# Editing a minibinder against YcgJ

The target was the putative methyltransferase YcgJ from a Pseudomonadota bacterium.

Target sequence: MDAIQHASNLTVTDLSNVCFESGCAEDIPAADASMDIVLMFKSLHHVPMDKMDQALSEIHRVLKPGGLAYISEPIFAGEFNEILRLFHDEQKVREAAFSAIERAVSSKLLTLVTQKFFKTPMHFDDFSQFEEKVINVTHTNHKLSPELHKAVQTAFMQHMTATGADFFMPIRVDLLKKAAT

Starting binder: MSIEELLDGETPVVIYMENPSGRYEPVPIDFKNYKRDIEKIIKESKSVSESNKADLRFLLSLLEELREEERRRQ

In silico complex, binder last:
Amino acid sequence: MDAIQHASNLTVTDLSNVCFESGCAEDIPAADASMDIVLMFKSLHHVPMDKMDQALSEIHRVLKPGGLAYISEPIFAGEFNEILRLFHDEQKVREAAFSAIERAVSSKLLTLVTQKFFKTPMHFDDFSQFEEKVINVTHTNHKLSPELHKAVQTAFMQHMTATGADFFMPIRVDLLKKAAT
Amino acid sequence: MSIEELLDGETPVVIYMENPSGRYEPVPIDFKNYKRDIEKIIKESKSVSESNKADLRFLLSLLEELREEERRRQ
């Protein structure tokens, strides 16, 4: 699977130093040592697993000495992810992303400044909204078998209250730095 | 480069964010005015998800914390 890159429709509207870039993280369309900071929000796990080290190398390449990389990734844990595991198990790709970050740090490609954690809330009015926002939005063309669909519904309904179902997605943030000089 | 120099810089920022399709989408940030620009995106953007806005809020908090720590060490 290719790492898919969006062509950005954003335009520079009012600021001289604002740049819009589109590209794959494993091939960043920027010059060496040209960036103060690279931000990756929950995106490294979408890079093909065999290209994740390349993505970290590209981040290093484009950063200026002393530049930062903010990388957030969802942790595959908690009630929402146990439901997701039934039909869209991302544990392997999320763990691979964390391992790639750890390799970049252990090899001293980038240094770890700090590692932080936060949670984002998720709310669904009912199972129909969960289907619409989660099941039907996946990148796959496959529909769930009737048996699997029922299992997912049963697991989801265990979390329903009068006001809907609420979950949290746990997020890990690694702030990395390219060595100065 | 110190955190203060980074925050005062005019160098471009490259952003890769998850969207509903699982693809990347760059978001412009002028780091000379980073707080203003990020706060504007958080407040006004209709295209940036609440999940990605959570990352932007966390980024602002983290960078300010590091700037304060750096100043104390000087």

All structures and binding effects here came from computation, not measurement.

## Round 1: Tyr24→Asn + Leu59→Asp

The binder's loop residue Tyr24 touched the target's Ser43 and His46, while Leu59, in helix 3, met its Leu39 and Tyr70. The predicted verdict on the pair was strongly detrimental. In a different pose, Asn24 made no lasting contact and Asp59 hydrogen-bonded to the target's Tyr70 and Ser72. Placing a charge among aromatic rings may have been costly, though neither edit was isolated.

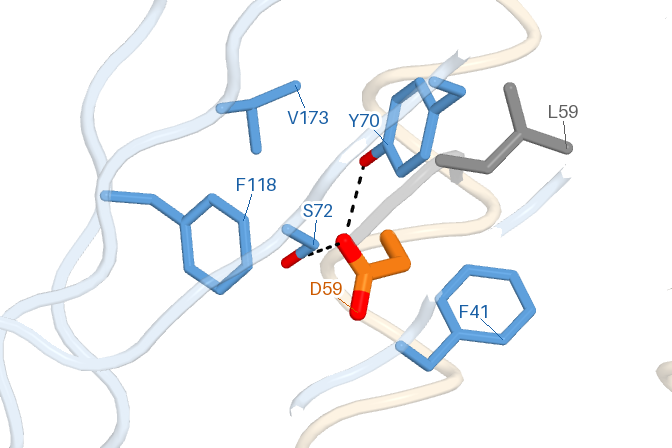
Leu59→Asp near the target's Phe41, Tyr70 and Ser72, with the old binder overlaid on the new pose (old side chain gray, new orange, target residues blue). These views use one predicted model apiece and draw its polar contacts as dashes; the text counts only contacts that most of the models share.

## Round 2: Pro12→Asn + Tyr16→His

In binder strand 1, Pro12 touched the target's Met35, and Tyr16 its Ile28 and Met40. Predicted recognition of the target was about unchanged. Asn12 added backbone hydrogen bonds to the target's Asp36 and Ile37. His16 traded target Ile28 for Ser43 and kept its backbone pairing, so gains and losses may have cancelled.

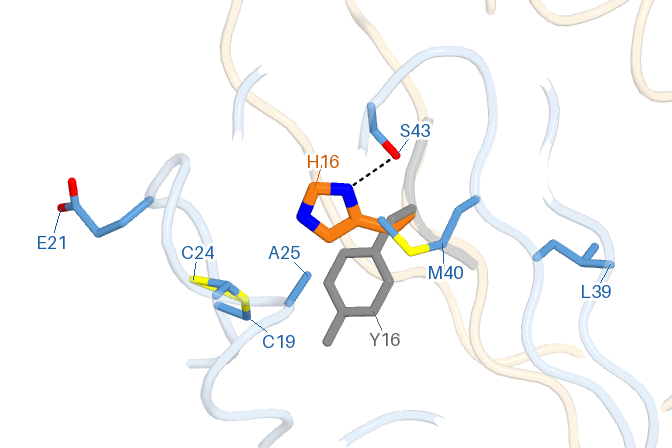
Tyr16→His beside the target's Leu39, Met40 and Ser43.

## Round 3: Tyr24→Phe

This edit removed the hydroxyl from the binder ring lying against the target's Ser43 and His46. According to the model, it likely had no effect on binding. Phe24 kept both contacts and added target Cys24, suggesting that the hydroxyl was dispensable.

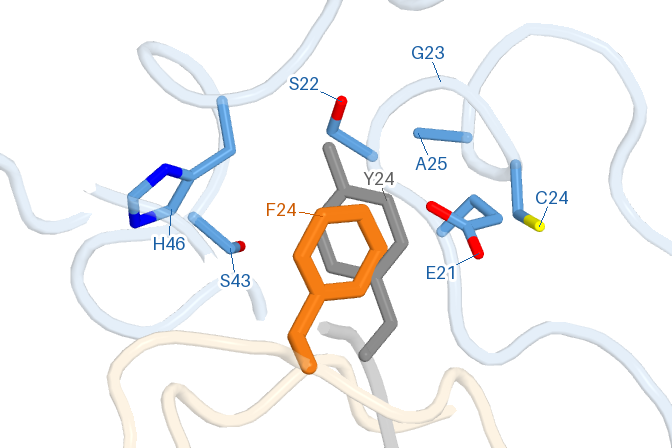
Tyr24→Phe beside the target's Cys24, Ser43 and His46.

## Round 4: Tyr24→Leu + Leu59→Val

These edits shrank the binder residues facing target Ser43 and His46, and Leu39 and Tyr70, respectively. The computed verdict was inconsequential. Leu24 exchanged target His46 for Ala25, and Val59 kept both partners. Smaller nonpolar side chains apparently sufficed where the polar pair of round 1 had not.

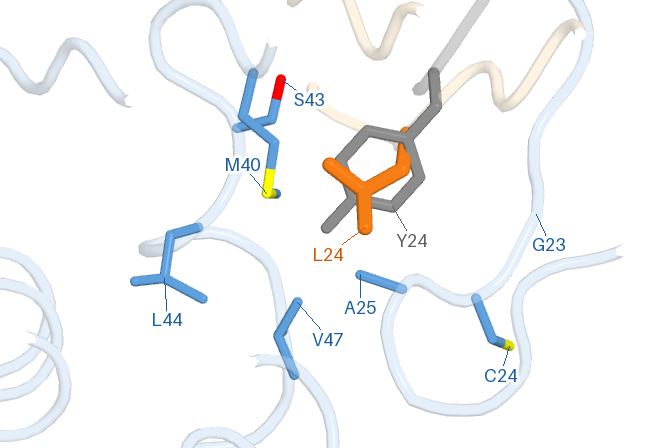
Tyr24→Leu near the target's Ala25 and Ser43.

## Round 5: Glu25→Phe

The binder's Glu25, in a loop, had no stable contact with the target. With Phe there, predicted recognition improved, and this became the best design so far. The ring met the target's Ala3 and Val18, plausibly covering nonpolar surface. The pose also shifted, giving binder Pro12 a backbone hydrogen bond with target Ile37.

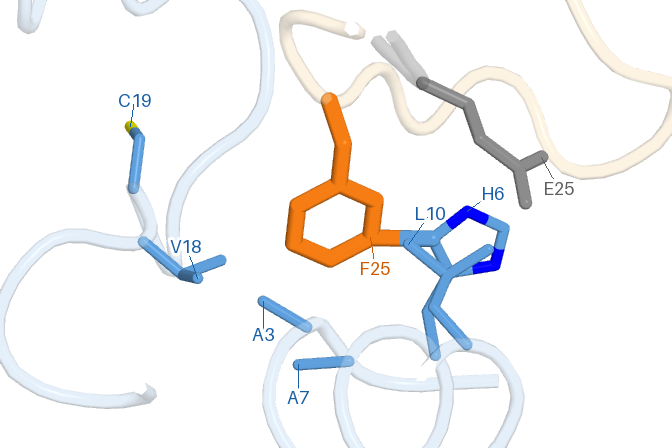
Glu25→Phe beside the target's Ala3 and Val18.

## Round 6: Pro26→Phe + Asp55→Asn

The binder's loop residue Pro26 now rested on target Pro29. Asp55, in helix 3, formed a salt bridge with the target's Lys42 and hydrogen bonds with its Tyr70 and Ser72. The model indicated that the pair likely diminished binding. Phe26 added target Glu21, and Asn55 kept the hydrogen bonds but lost the salt bridge. Either that loss or a loosened loop could have been responsible.

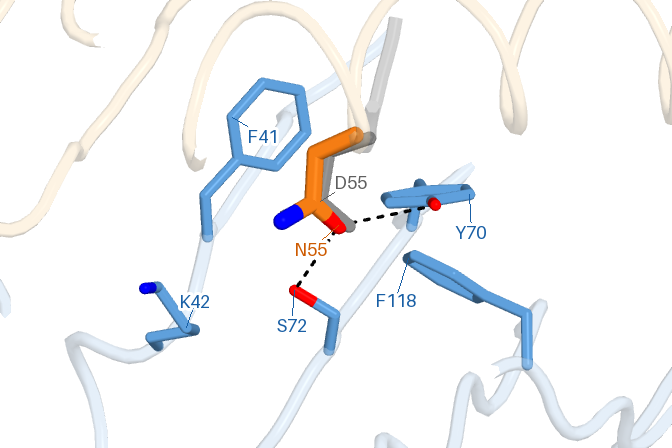
Asp55→Asn among the target's Lys42, Tyr70 and Ser72.

## Round 7: Leu6→Ser + Phe58→Glu

Leu6, in binder helix 1, touched the target's Asp36 and Leu68. Phe58, in helix 3, lay against its Tyr70, Lys116, Phe118 and Val173. The predicted verdict was detrimental. Ser6 lost contact, and Glu58 retained only target Tyr70 and Phe118. Both edits gave up hydrophobic packing, the probable cost.

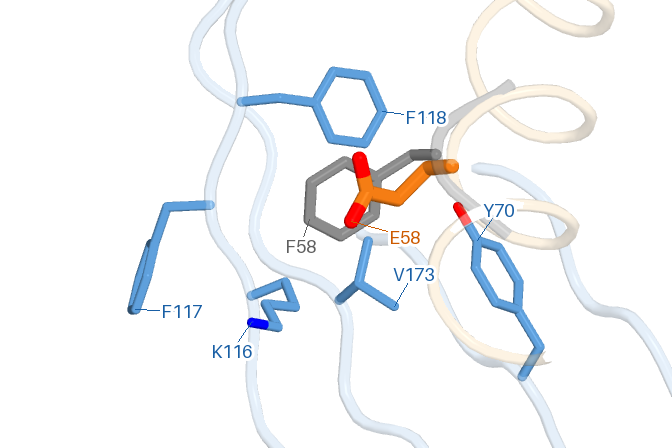
Phe58→Glu near the target's Tyr70, Lys116, Phe118 and Val173.

## Round 8: Tyr16→Arg + Pro28→Phe

Binder Tyr16 touched the target's Cys24, Ala25, Ile28 and Met40, while Pro28, in strand 2, had no regular partner. Predicted recognition was poorer than in the best design so far. Phe28 reached a patch including target Pro29, Ala30 and Met35, but Arg16 lost Cys24 and Ile28. One edit may have masked the other.

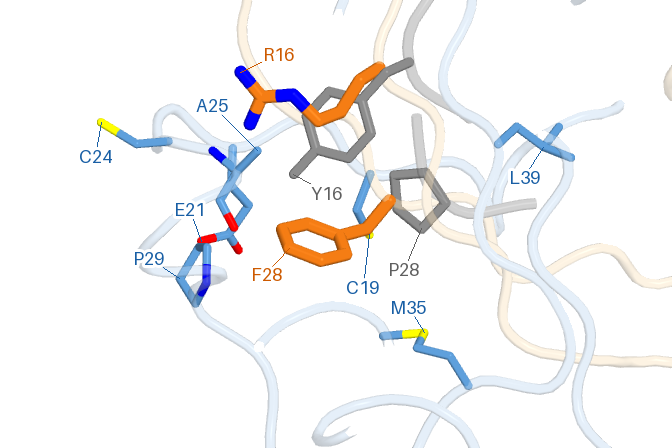
Tyr16→Arg + Pro28→Phe near the target's Ala25, Pro29 and Met35.

## Round 9: Glu18→Gln + Phe25→Arg

The binder's loop residue Glu18 paired its backbone with target Phe41 and touched Lys42, while Phe25 covered target Ala3 and Val18. In the model, these edits likely weakened binding. Gln18 switched to target Ser43, and Arg25 formed a salt bridge with target Glu21. These polar contacts apparently did not repay the lost packing and pairing.

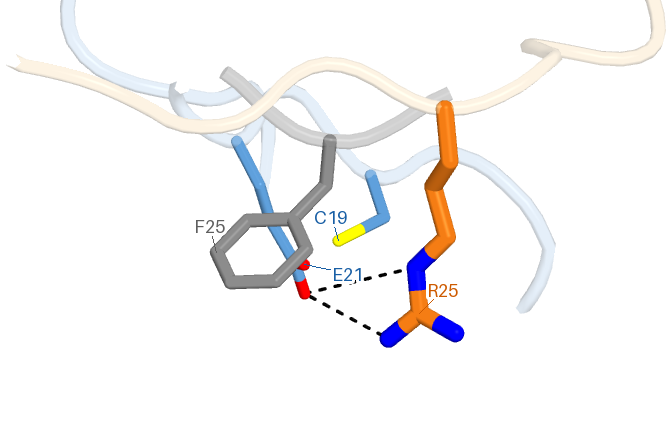
Phe25→Arg near the target's Cys19 and Glu21, with the old binder overlaid on the new pose.

## Round 10: Pro28→Phe + Asp55→Asn

Binder Pro28 still lacked a partner, and Asp55 still bonded to the target's Lys42, Tyr70 and Ser72. The computed verdict was beneficial, and both edits joined Phe25 in the best design so far. Phe28 settled on the target's Pro29, Ala30 and Met35, while Asn55 again gave up the salt bridge. New nonpolar packing was a plausible gain, although neither edit was tested alone.

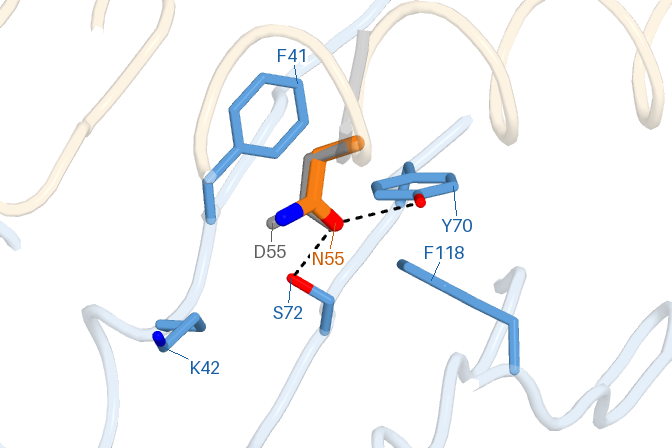
Asp55→Asn beside the target's Phe41, Lys42, Tyr70 and Ser72.

## Round 11: Pro26→Phe

This time binder Pro26, resting on target Pro29, was replaced alone. Predicted recognition was far poorer. Phe26 moved to the target's Val12, Val18 and Phe20, and binder Pro12 lost its backbone bond to target Ile37. Proline's rigidity may have held the loop in place, which would also fit round 6.

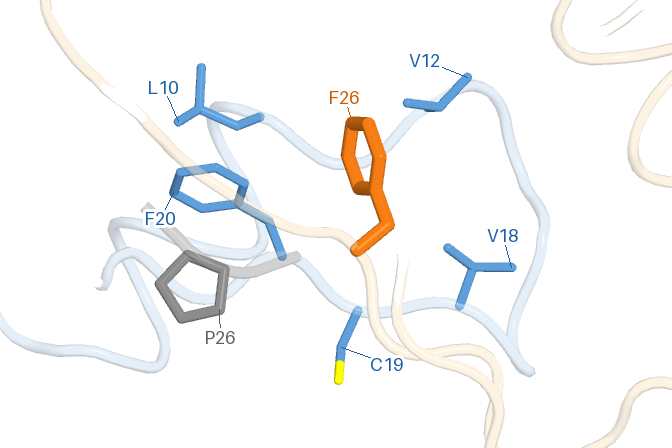
Pro26→Phe near the target's Val12, Val18 and Phe20, with the old binder overlaid on the new pose.

## Round 12: Tyr16→Arg

Binder Tyr16 lay against the target's Cys24, Ala25 and Ile28, with a backbone hydrogen bond to Ser43. By the model's account, Arg likely diminished binding greatly. It kept the strand pairing but lost target Cys24, Ile28 and Ser43. A flexible, charged chain seemed ill suited to this largely nonpolar site, perhaps explaining round 8.

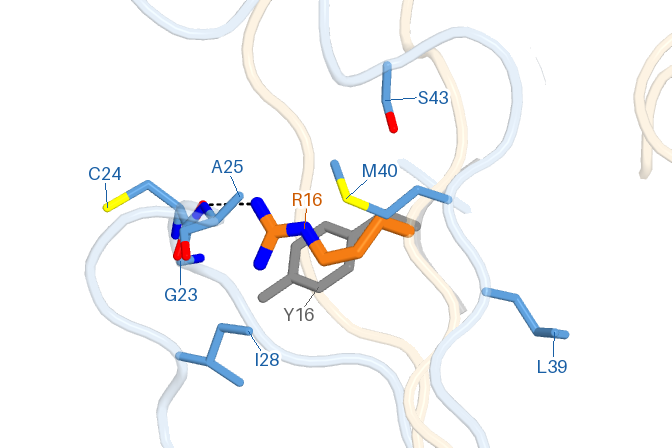
Tyr16→Arg near the target's Cys24, Ala25, Ile28 and Met40.

## Round 13: Val14→Trp

Val14, in binder strand 1, touched the target's Met35 and Val38 and paired with its Ile37 and Leu39 backbone. The predicted verdict was strongly detrimental. Trp14 reached target Glu21, Ile28 and Pro29 but lost Val38, and neighboring binder residues lost contacts with target Ile37 and Phe41. Its bulk probably disturbed the strand's fit.

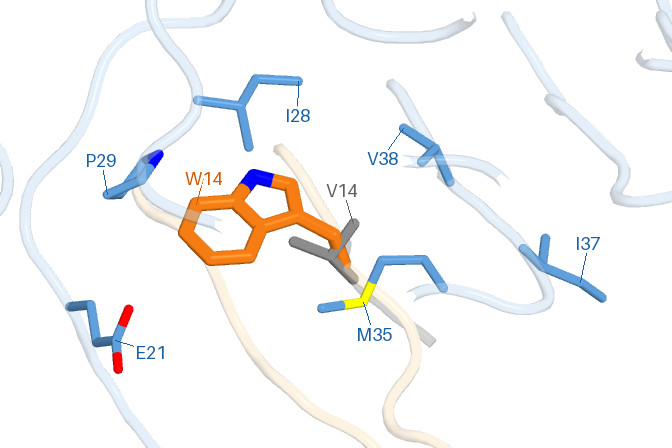
Val14→Trp among the target's Ile28, Pro29, Met35 and Val38.

## Round 14: Tyr16→His + Pro20→Glu

Binder Tyr16 covered the target's Cys24, Ala25 and Ile28, while Pro20, in a loop, only grazed its Val137. Predicted recognition fell sharply. His16 lost target Cys24 and Ile28, and Glu20 remained peripheral. Since His16 was tolerated alongside Asn12 in round 2, the contacts did not settle which edit mattered.

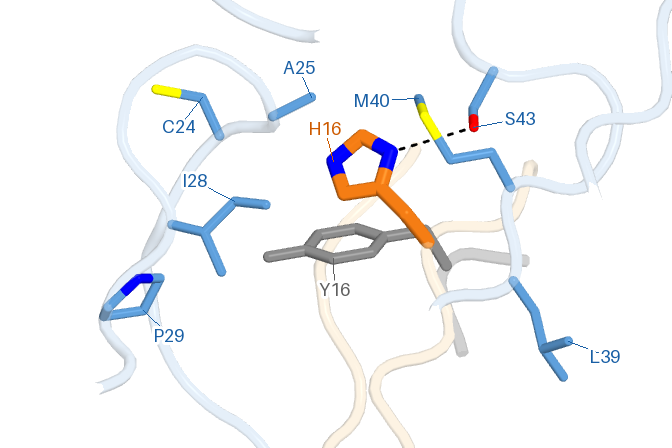
Tyr16→His near the target's Ala25, Met40 and Ser43.

## Round 15: Ile3→Ser + Leu56→Tyr

Ile3, in binder helix 1, touched target Leu68, and Leu56, in helix 3, touched target Phe41. The model suggested much weaker binding. Ser3 lost its contact, Tyr56 gained no new partner, and strand 1 lost contacts with target Ile37 and Phe41. Lost packing, crowding or both may have contributed.

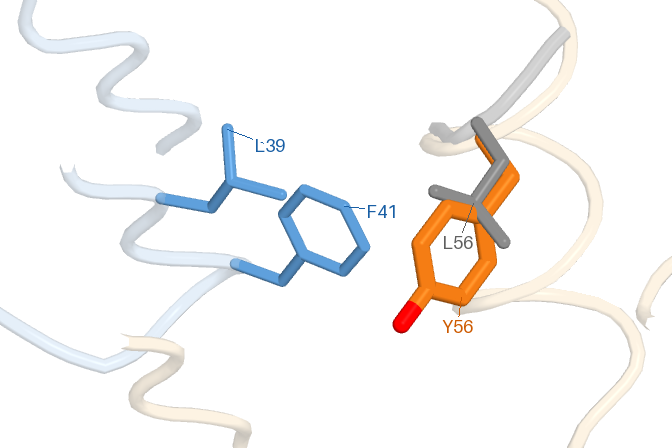
Leu56→Tyr beside the target's Leu39 and Phe41.

## Round 16: Asn52→Asp

Asn52, in binder helix 3, rested against target Phe41. The computed verdict was inconsequential, so Asn stayed. Asp52 kept that contact and added a salt bridge to target Lys42, whose benefit may have been offset by stripping water from the charges.

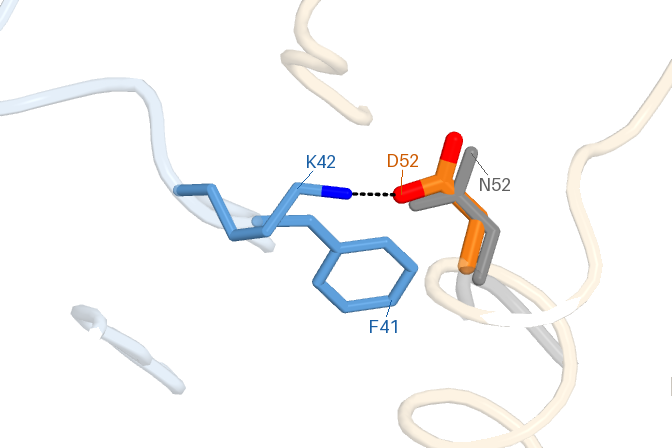
Asn52→Asp beside the target's Phe41 and Lys42.

## Round 17: Leu6→Phe + Phe28→Val

Binder Leu6 touched the target's Asp36 and Leu68, and Phe28 covered its Pro29, Ala30 and Met35. Predicted recognition was far poorer than in the best design so far. Phe6 added target Ile37, which binder Thr11 and Pro12 lost, and Val28 left its patch for target Cys19 and Glu21. Either change could have been costly.

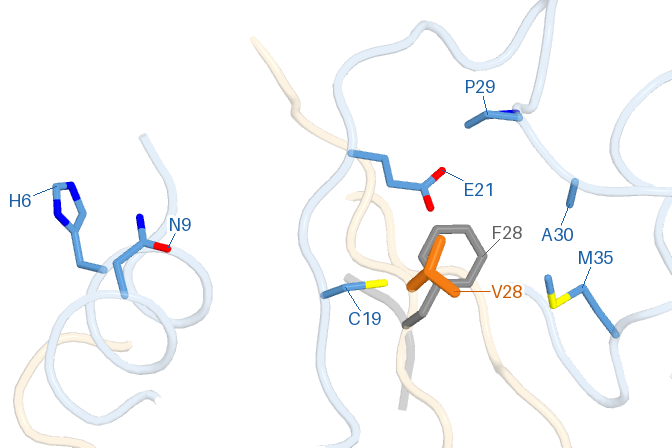
Phe28→Val near the target's Cys19, Glu21, Pro29 and Met35.

## What this target wants from a binder

The best design came from round 10. It carried Glu25→Phe + Pro28→Phe + Asp55→Asn and was predicted to bind far better than the start.

Final binder: MSIEELLDGETPVVIYMENPSGRYFPVFIDFKNYKRDIEKIIKESKSVSESNKANLRFLLSLLEELREEERRRQ

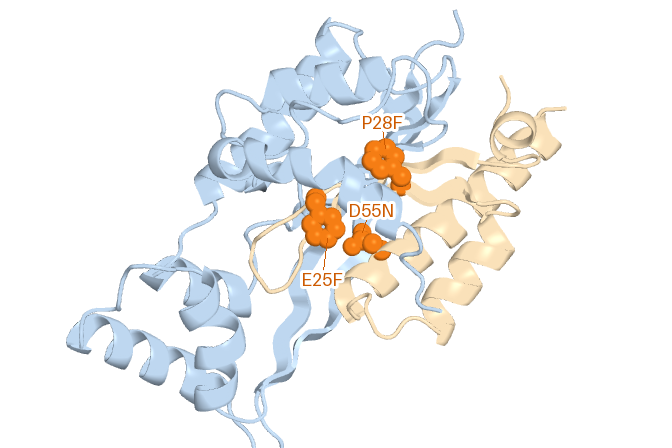
The final complex, with the target pale blue, the binder pale orange and the changed side chains as orange spheres.

The predictions favored a binder strand, residues 11 to 17, paired with the target's Ile37 to Phe41 edge, with compact Val at 14 and Tyr at 16. They also favored a hydrophobic face on helix 3, where Leu56, Phe58, Leu59 and Leu62 covered the target's Leu39, Phe41, Tyr70 and Phe118. Binder Asn55 hydrogen-bonded to target Tyr70 and Ser72 without needing a charge, and Ile3 and Leu6 covered target Leu68.

Elsewhere on the binder, the predictions favored Pro at 26 and Phe at 28, over the target's Pro29, Ala30 and Met35. Phe at 25 helped when introduced, though it held no steady contact in the final complex. Position 24 tolerated Phe or Leu.

The clearest things to avoid were Trp at 14, Arg at 16 and Phe at 26. Paired edits also argued against polar replacements at 3, 6, 58 and 59. Added salt bridges brought no predicted gain.